Fitting a helical minibinder to a DUF1287 protein

How can a helix settle against a surface made largely of loops, where hydrophobic side chains, charges and exposed backbone lie close together? That was the problem posed by this site on a DUF1287 domain-containing protein from the Terrabacteria group.

The target sequence was: MPPSPVEQISAEERNKYDHVVIGARGEVQRQVMYDATYRQIDYPNGDVPPEVGACTDVVVRAYRNAGIDLQQLVHEDMQANFQQYPQNWGLNGTDSNIDHRRVPNLVKFFQRHGQTITTSTDEEQLTKWQWGDVVFWRFSNGLDHCGIVSDRTSDDGLPLVIHNAGMAREEDCLNRWEITGHYRYP

The 65-residue minibinder began as: SKKEEERYDLYEGIEFLLVILEEELPSEEFEELVQEFKEAKDEDDEPAIKLLKKLKKIVYEVMRK

Computed backbone of the complex, before any changes:
């Protein structure tokens, strides 16, 4: 594995973005298996069983390690601004069990409250990719995917990404699929 | 409805695992799973639930290597 600058920082000196990376890497360490099954969970600070998760749960759990509860934030923003959010499911309202676990809702949340950054990975743009950033992709079948930009860098100069596409991995996959979004939050 | 929401998530879960397995399995084996999904779409969710469990096992075996 390439070196990790964040792991050389003491826990007391880490910032929120460092904690996001550490939180996401915890998914890889626990070998979290992909499972997007709908589950009724607590609110706030609800989570699915720790051994499983969807791709969005890597992001949610990463932010939880930084003291940020995306379940609550996304749900409350959707309650107050429901018409701003995607209407892909024909629902009349919000659902705290799943709102934060759907990629289109996370995308809208980060567009509304985060910083929108380049989706280009051209060499001159690579410095804009910082660890702790959230990346979104579209698969060839049209489904959405997401991950956390790592503090580790490949030999080609691209950041690794922590994501779950079957099992949680930290790997050289930034350019594996079409990048549809890149955000920094807060 | 809640039932419609759960079906949506079930089918999306299957589709997600299929896109992952397309790059990991021989084409013939993959196409058999795609056909199984097409046949599992029914008013009864049980065939799709069984397929999802089968796909999770295949992904587990592939990813452990």
């Amino acid at each position: 594995m390439p070196p990790s600058p964040v792991e050389q920082i003491s826990a007391e000196e880490r910032n929120k973005y460092d904690h996001v990376v550490i939180g996401a890497r915890g998914e890889v360490q626990r070998q979290v298996m992909y499972d997007a099954t709908y589950r009724q969970i607590d609110y706030p600070n609800g989570d699915v069983p720790p051994e499983v998760g969807a791709c969005t749960d890597v992001v949610v759990r990463a932010y939880r390690n930084a003291g940020i509860d995306l379940q609550q934030l996304v749900h409350e923003d959707m309650q107050a601004n429901f018409q701003q959010y995607p209407q892909n499911w024909g629902l009349n309202g919000t659902d705290s069990n799943i709102d934060h676990r759907r990629v289109p809702n996370l995308v809208k949340f980060f567009q509304r409250h985060g910083q929108t950054i380049t989706t280009s990975t051209d060499e001159e743009q690579l410095t804009k990719w910082q660890w702790g950033d959230v990346v979104f992709w579209r698969f060839s079948n049209g489904l959405d995917h997401c991950g956390i930009v790592s503090d580790r860098t490949s030999d080609d100069g691209l950041p690794l990404v922590i994501h779950n596409a079957g099992m949680a991995r930290e790997e050289d996959c930034l350019n594996r699929w079409e990048i549809t979004g890149h955000y920094r939050y807060p | 409805s809640k039932k419609e929401e759960e079906r949506y998530d079930l089918y999306e879960g299957i589709e997600f695992l299929l896109v992952i397995l397309e790059e990991e399995l021989p084409s013939e084996e993959f196409e058999e799973l795609v056909q199984e999904f097409k046949e599992a779409k029914d008013e009864d969710d049980e065939p799709a639930i069984k397929l999802l469990k089968k796909l999770k096992k295949i992904v587990y075996e592939v990813m452990r290597k």

All structures and binding outcomes here were computed rather than measured. The binder faced the target with its first and third helices, and each trial altered the parent sequence, meaning the best design up to that point.

The first trial, E12R, reversed the charge of a first-helix glutamate resting against target L143. Predicted affinity decreased. Arginine still reached L143, but binder V19 lost touch with target N141, so the longer, positive side chain may have unsettled its neighbourhood.

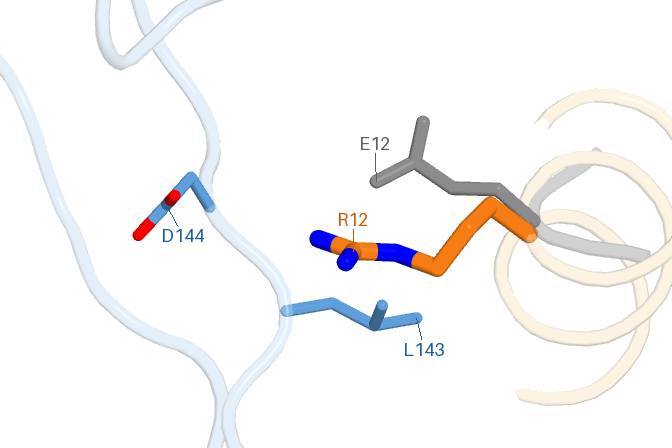
E12R, with the old side chain in gray, the new one in orange, and target L143 and D144 in blue. The close-ups each come from a single predicted structure, whose polar contacts are dashed; the text follows the consensus of the predictions, so the two can differ.

In the third helix, M63D replaced a methionine that lay over target G166 and M167 and made a backbone hydrogen bond to target R169. It came out behind in the prediction. Aspartate kept that bond and added a salt bridge to R169 but left G166 and M167, suggesting that the charge pair could not repay the lost packing.

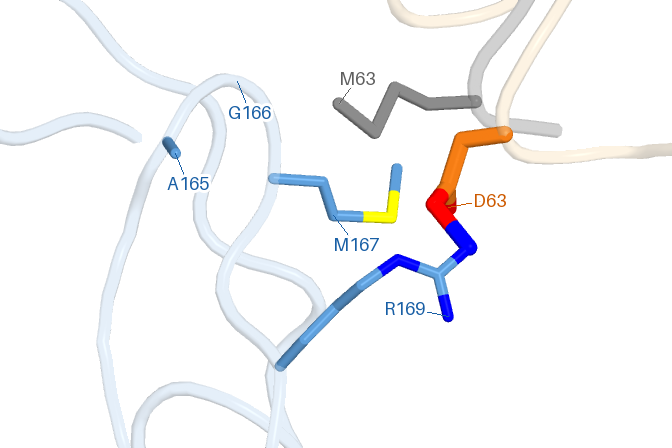
M63D beside target G166, M167 and R169.

K2R changed a lysine near the binder's N-terminus that only grazed target Y38. Predicted affinity held steady. Arginine leaned on Y38 and hydrogen-bonded to it, perhaps too peripherally to matter, and the starting design remained the parent sequence.

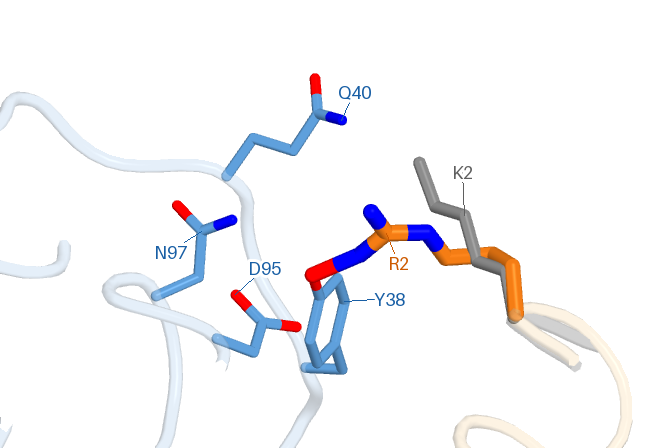
K2R near target Y38 and Q40.

F16V shrank a first-helix phenylalanine that touched target Y34, F139, H145 and A165. Predicted affinity increased, and the replacement was kept. Valine retained all those partners except H145, so the ring may have been bulkier than this hydrophobic patch comfortably allowed.

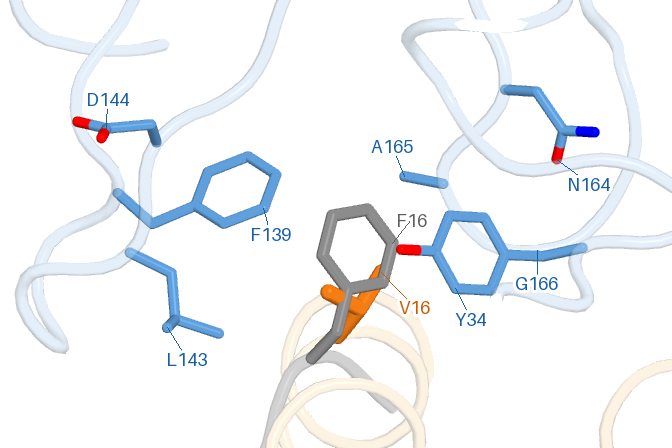
F16V among target Y34, F139 and A165.

A turn away, G13Q added a side chain where glycine had scarcely reached target Y34. This variant came out ahead in the prediction and became the parent sequence. Glutamine met target Y34 and A36 and hydrogen-bonded to the A36 backbone, plausibly fastening the helix to that loop.

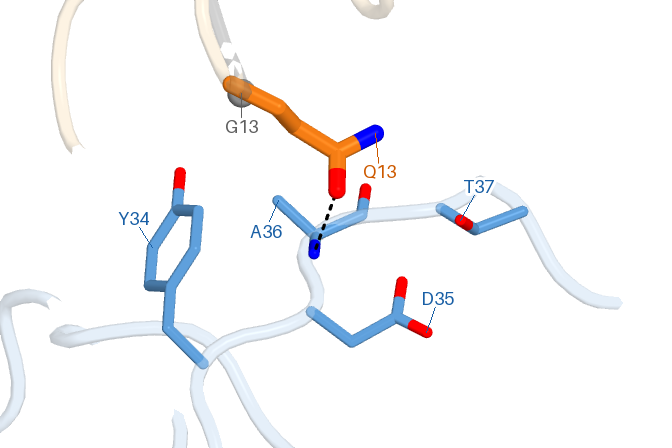
G13Q beside target Y34 and A36.

The next trial paired Q13L, removing that hydrogen-bonding amide, with E24N, at a binder position lacking a steady partner. Predicted affinity decreased sharply. Leucine touched target A36 and T37 without the hydrogen bond, asparagine found no lasting contact, and binder V16 lost target A165. The missing bond was a likely cause, though neither replacement was tested alone.

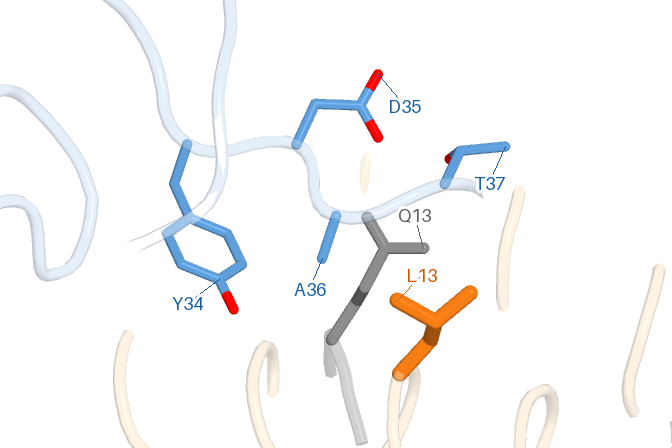
Q13L beside target A36 and T37.

E15M replaced a first-helix glutamate that brushed target N141 and L143. The prediction was essentially unchanged, and glutamate stayed. Methionine lay more fully against both residues, but the added contact brought no evident benefit.

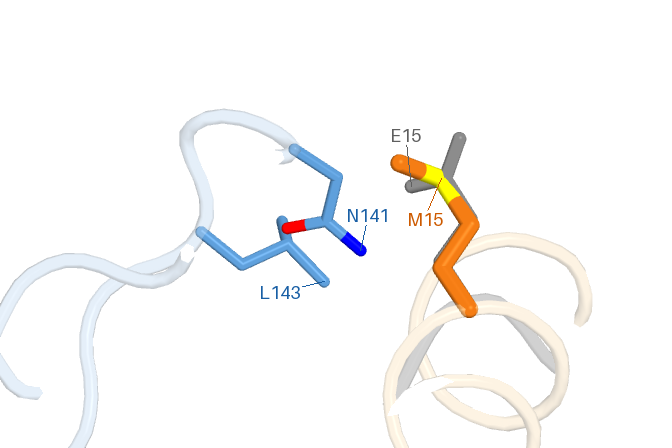
E15M near target N141 and L143.

I20G removed a first-helix side chain resting on target A165. It was expected to enhance affinity and was carried forward. Glycine hardly reached A165, while binder E15 gained contact with target L143 and binder V59 with target M33. Less bulk here may have let both helices seat better.

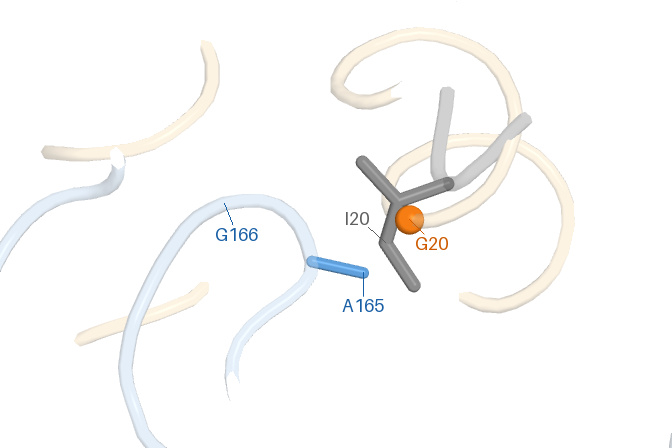
I20G opposite target A165 and G166.

K56R exchanged a third-helix lysine that formed a salt bridge with target D35. Predicted affinity stayed level, so lysine was retained. Arginine made the same bridge, suggesting that either positive group served.

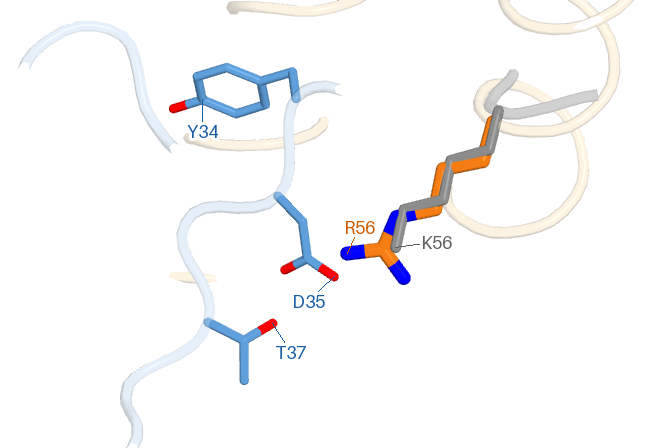
K56R near target Y34, D35 and T37.

One turn along, V59H replaced a valine lying against target M33 and G166. It roughly tied with the parent sequence in the prediction and was set aside. Histidine traded M33 for target M167, and binder M63 lost its backbone hydrogen bond to target R169 while other contacts formed. Gains and losses may have cancelled.

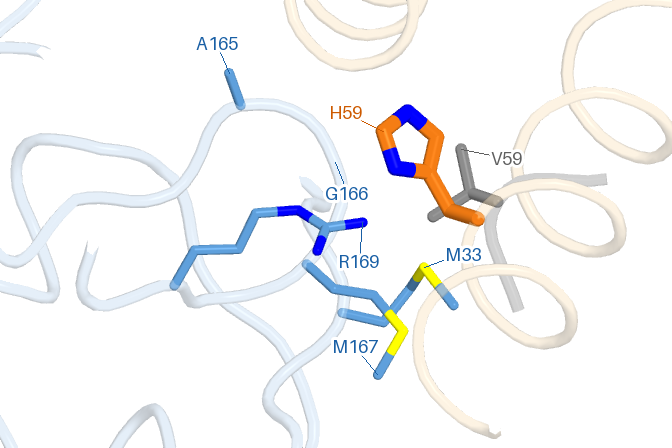
V59H among target M33, G166 and M167.

K50E reversed a third-helix charge that had no regular target partner. Predicted affinity was about the same, and the replacement was dropped. Glutamate also stayed clear of the target, which probably explained the indifference.

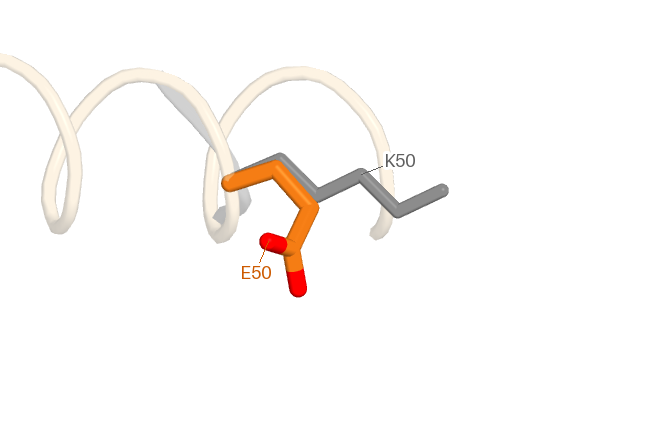
K50E, with no target residue close enough to be drawn.

E5P altered a glutamate early in the first helix that by then had no stable target contact. The prediction showed no real change, and the parent sequence stood. Proline made no lasting contact either, and was probably tolerated because it disrupts a helix least near its start.

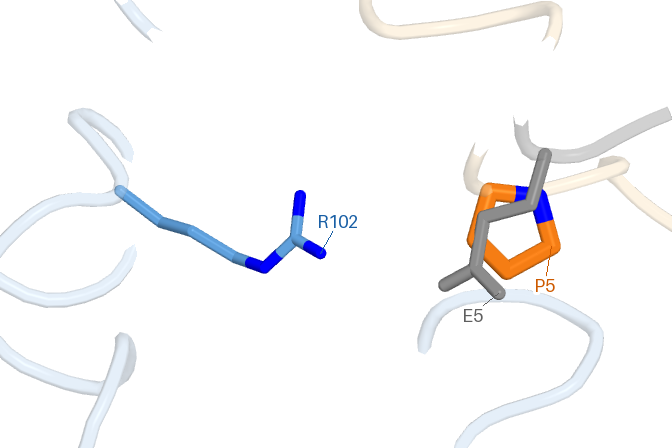
E5P near target R102.

V19K and M63D were then tried together. The binder's valine had touched target F139 and W177, and its methionine target G166, M167 and R169. The pair came out far behind in the prediction. Lysine kept F139, reached target N141 and hydrogen-bonded to target S140, but lost W177. Aspartate formed a salt bridge with R169 but gave up G166 and the backbone hydrogen bond. Charges apparently substituted poorly for hydrophobic packing, although lysine's share could not be separated.

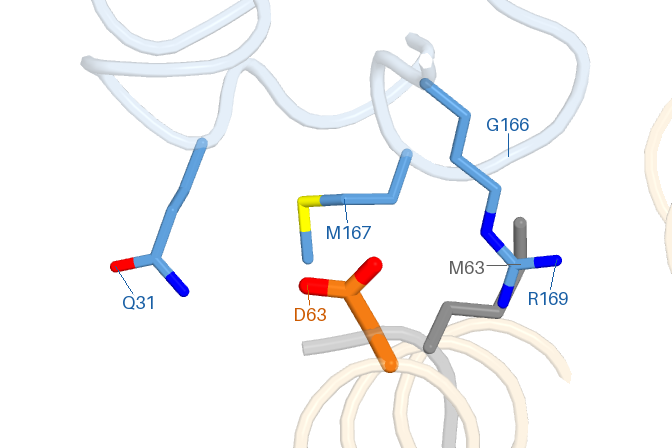
M63D among target Q31, G166, M167 and R169.

Another trial combined D9E, at a binder position then without a steady partner, and E24Y, where glutamate now paired with target R169 but sat near the like charge of target E171. Predicted affinity increased, and both replacements entered the parent sequence. Tyrosine hydrogen-bonded to R169 and E171, while binder E9 remained unengaged. Exchanging repulsion for a hydrogen bond was a plausible reason, but neither replacement was isolated.

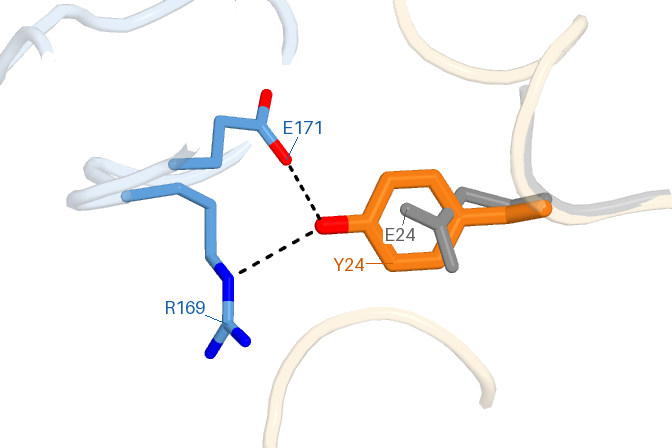
E24Y beside target R169 and E171.

E12I and G20M changed the glutamate against target L143 and the glycine skimming target A165. Together they were expected to reduce affinity. Isoleucine kept L143 and methionine reached target H163, A165 and W177, but binder Y24 lost its hydrogen bond to target E171. Renewed bulk at position 20 may have displaced the helix, though isoleucine could also have contributed.

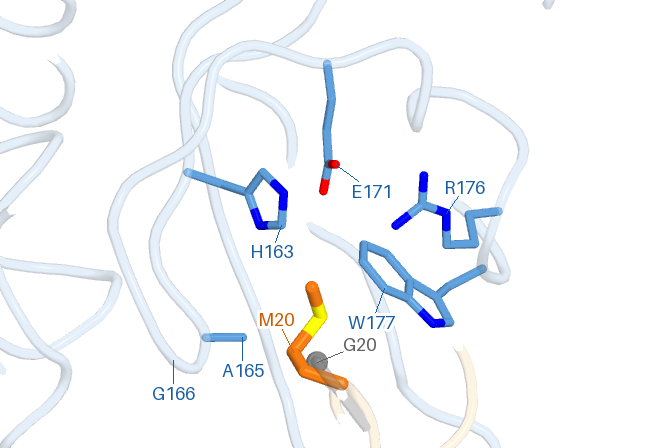
G20M among target H163, A165 and W177.

G20Y alone placed an aromatic ring at that same glycine beside target A165. Predicted affinity decreased steeply. Tyrosine pressed against target A165 and G166, while binder Y24 lost its hydrogen bond to target R169, and binder M63 and R64 lost target G166 and M167, respectively. The ring probably wedged the surfaces apart.

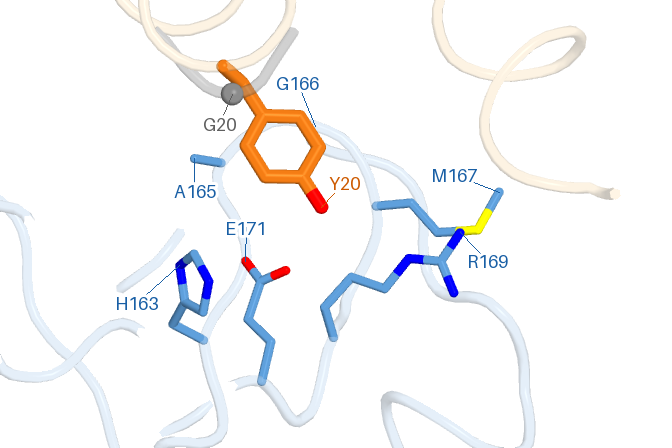
G20Y beside target A165, G166 and M167.

K56R was tried again in the newer parent sequence, where lysine still paired with target D35. Predicted affinity was effectively unchanged, and lysine stayed. Arginine preserved the salt bridge, again suggesting that the two were interchangeable here.

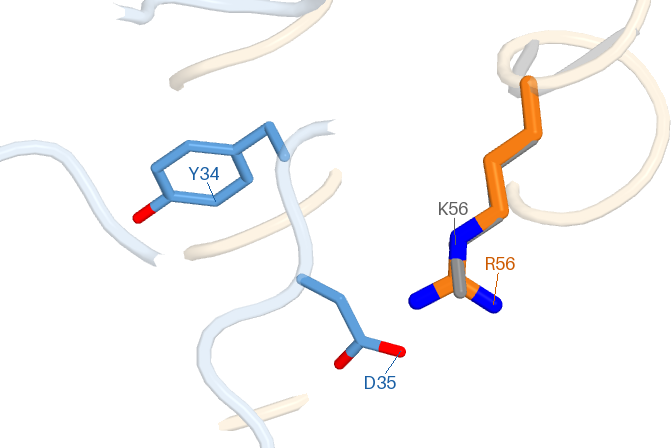
K56R near target Y34 and D35.

The best design carried D9E, G13Q, F16V, I20G and E24Y. It came out far ahead of the start in the prediction, with a confidently modelled interface.

Its sequence was: SKKEEERYELYEQIEVLLVGLEEYLPSEEFEELVQEFKEAKDEDDEPAIKLLKKLKKIVYEVMRK

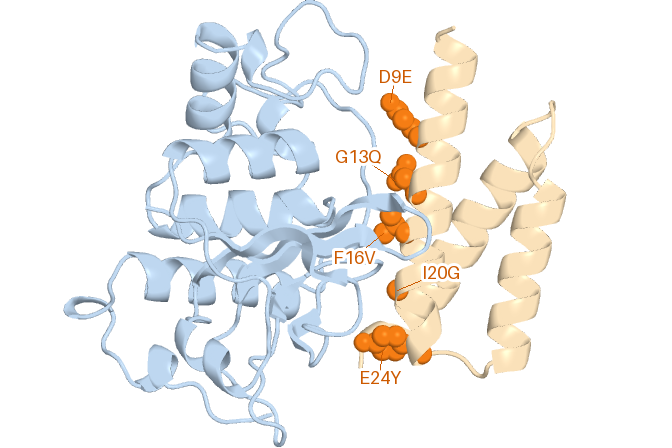
The final complex, with the target in pale blue, the binder in pale orange, and side chains that differ from the start as orange spheres.

What, then, did this target want? Along the binder's first helix, the predictions favored a compact hydrophobic centre: valine at 16 against target Y34 and A165, valine at 19 against target F139 and W177, and glycine at 20, leaving room for A165. Neutral hydrogen-bonding side chains flanked it, with glutamine at 13 reaching the target's A36 backbone and, less certainly, tyrosine at 24 spanning target R169 and E171.

On the third helix, the favored design kept a positive side chain at 56 for target D35 and methionine at 63 over target G166 and M167. Binder V59 and Y60 covered target M33, much as binder L17 on the first helix covered target Y34, though positions 17 and 60 were never varied. The predictions argued against bulk at binder positions 16 and 20, arginine at 12 and aspartate at 63, and, from paired replacements only, against leucine at 13 and lysine at 19. They tended to favor side chains that let the whole binding face fit over those that merely added contacts of their own.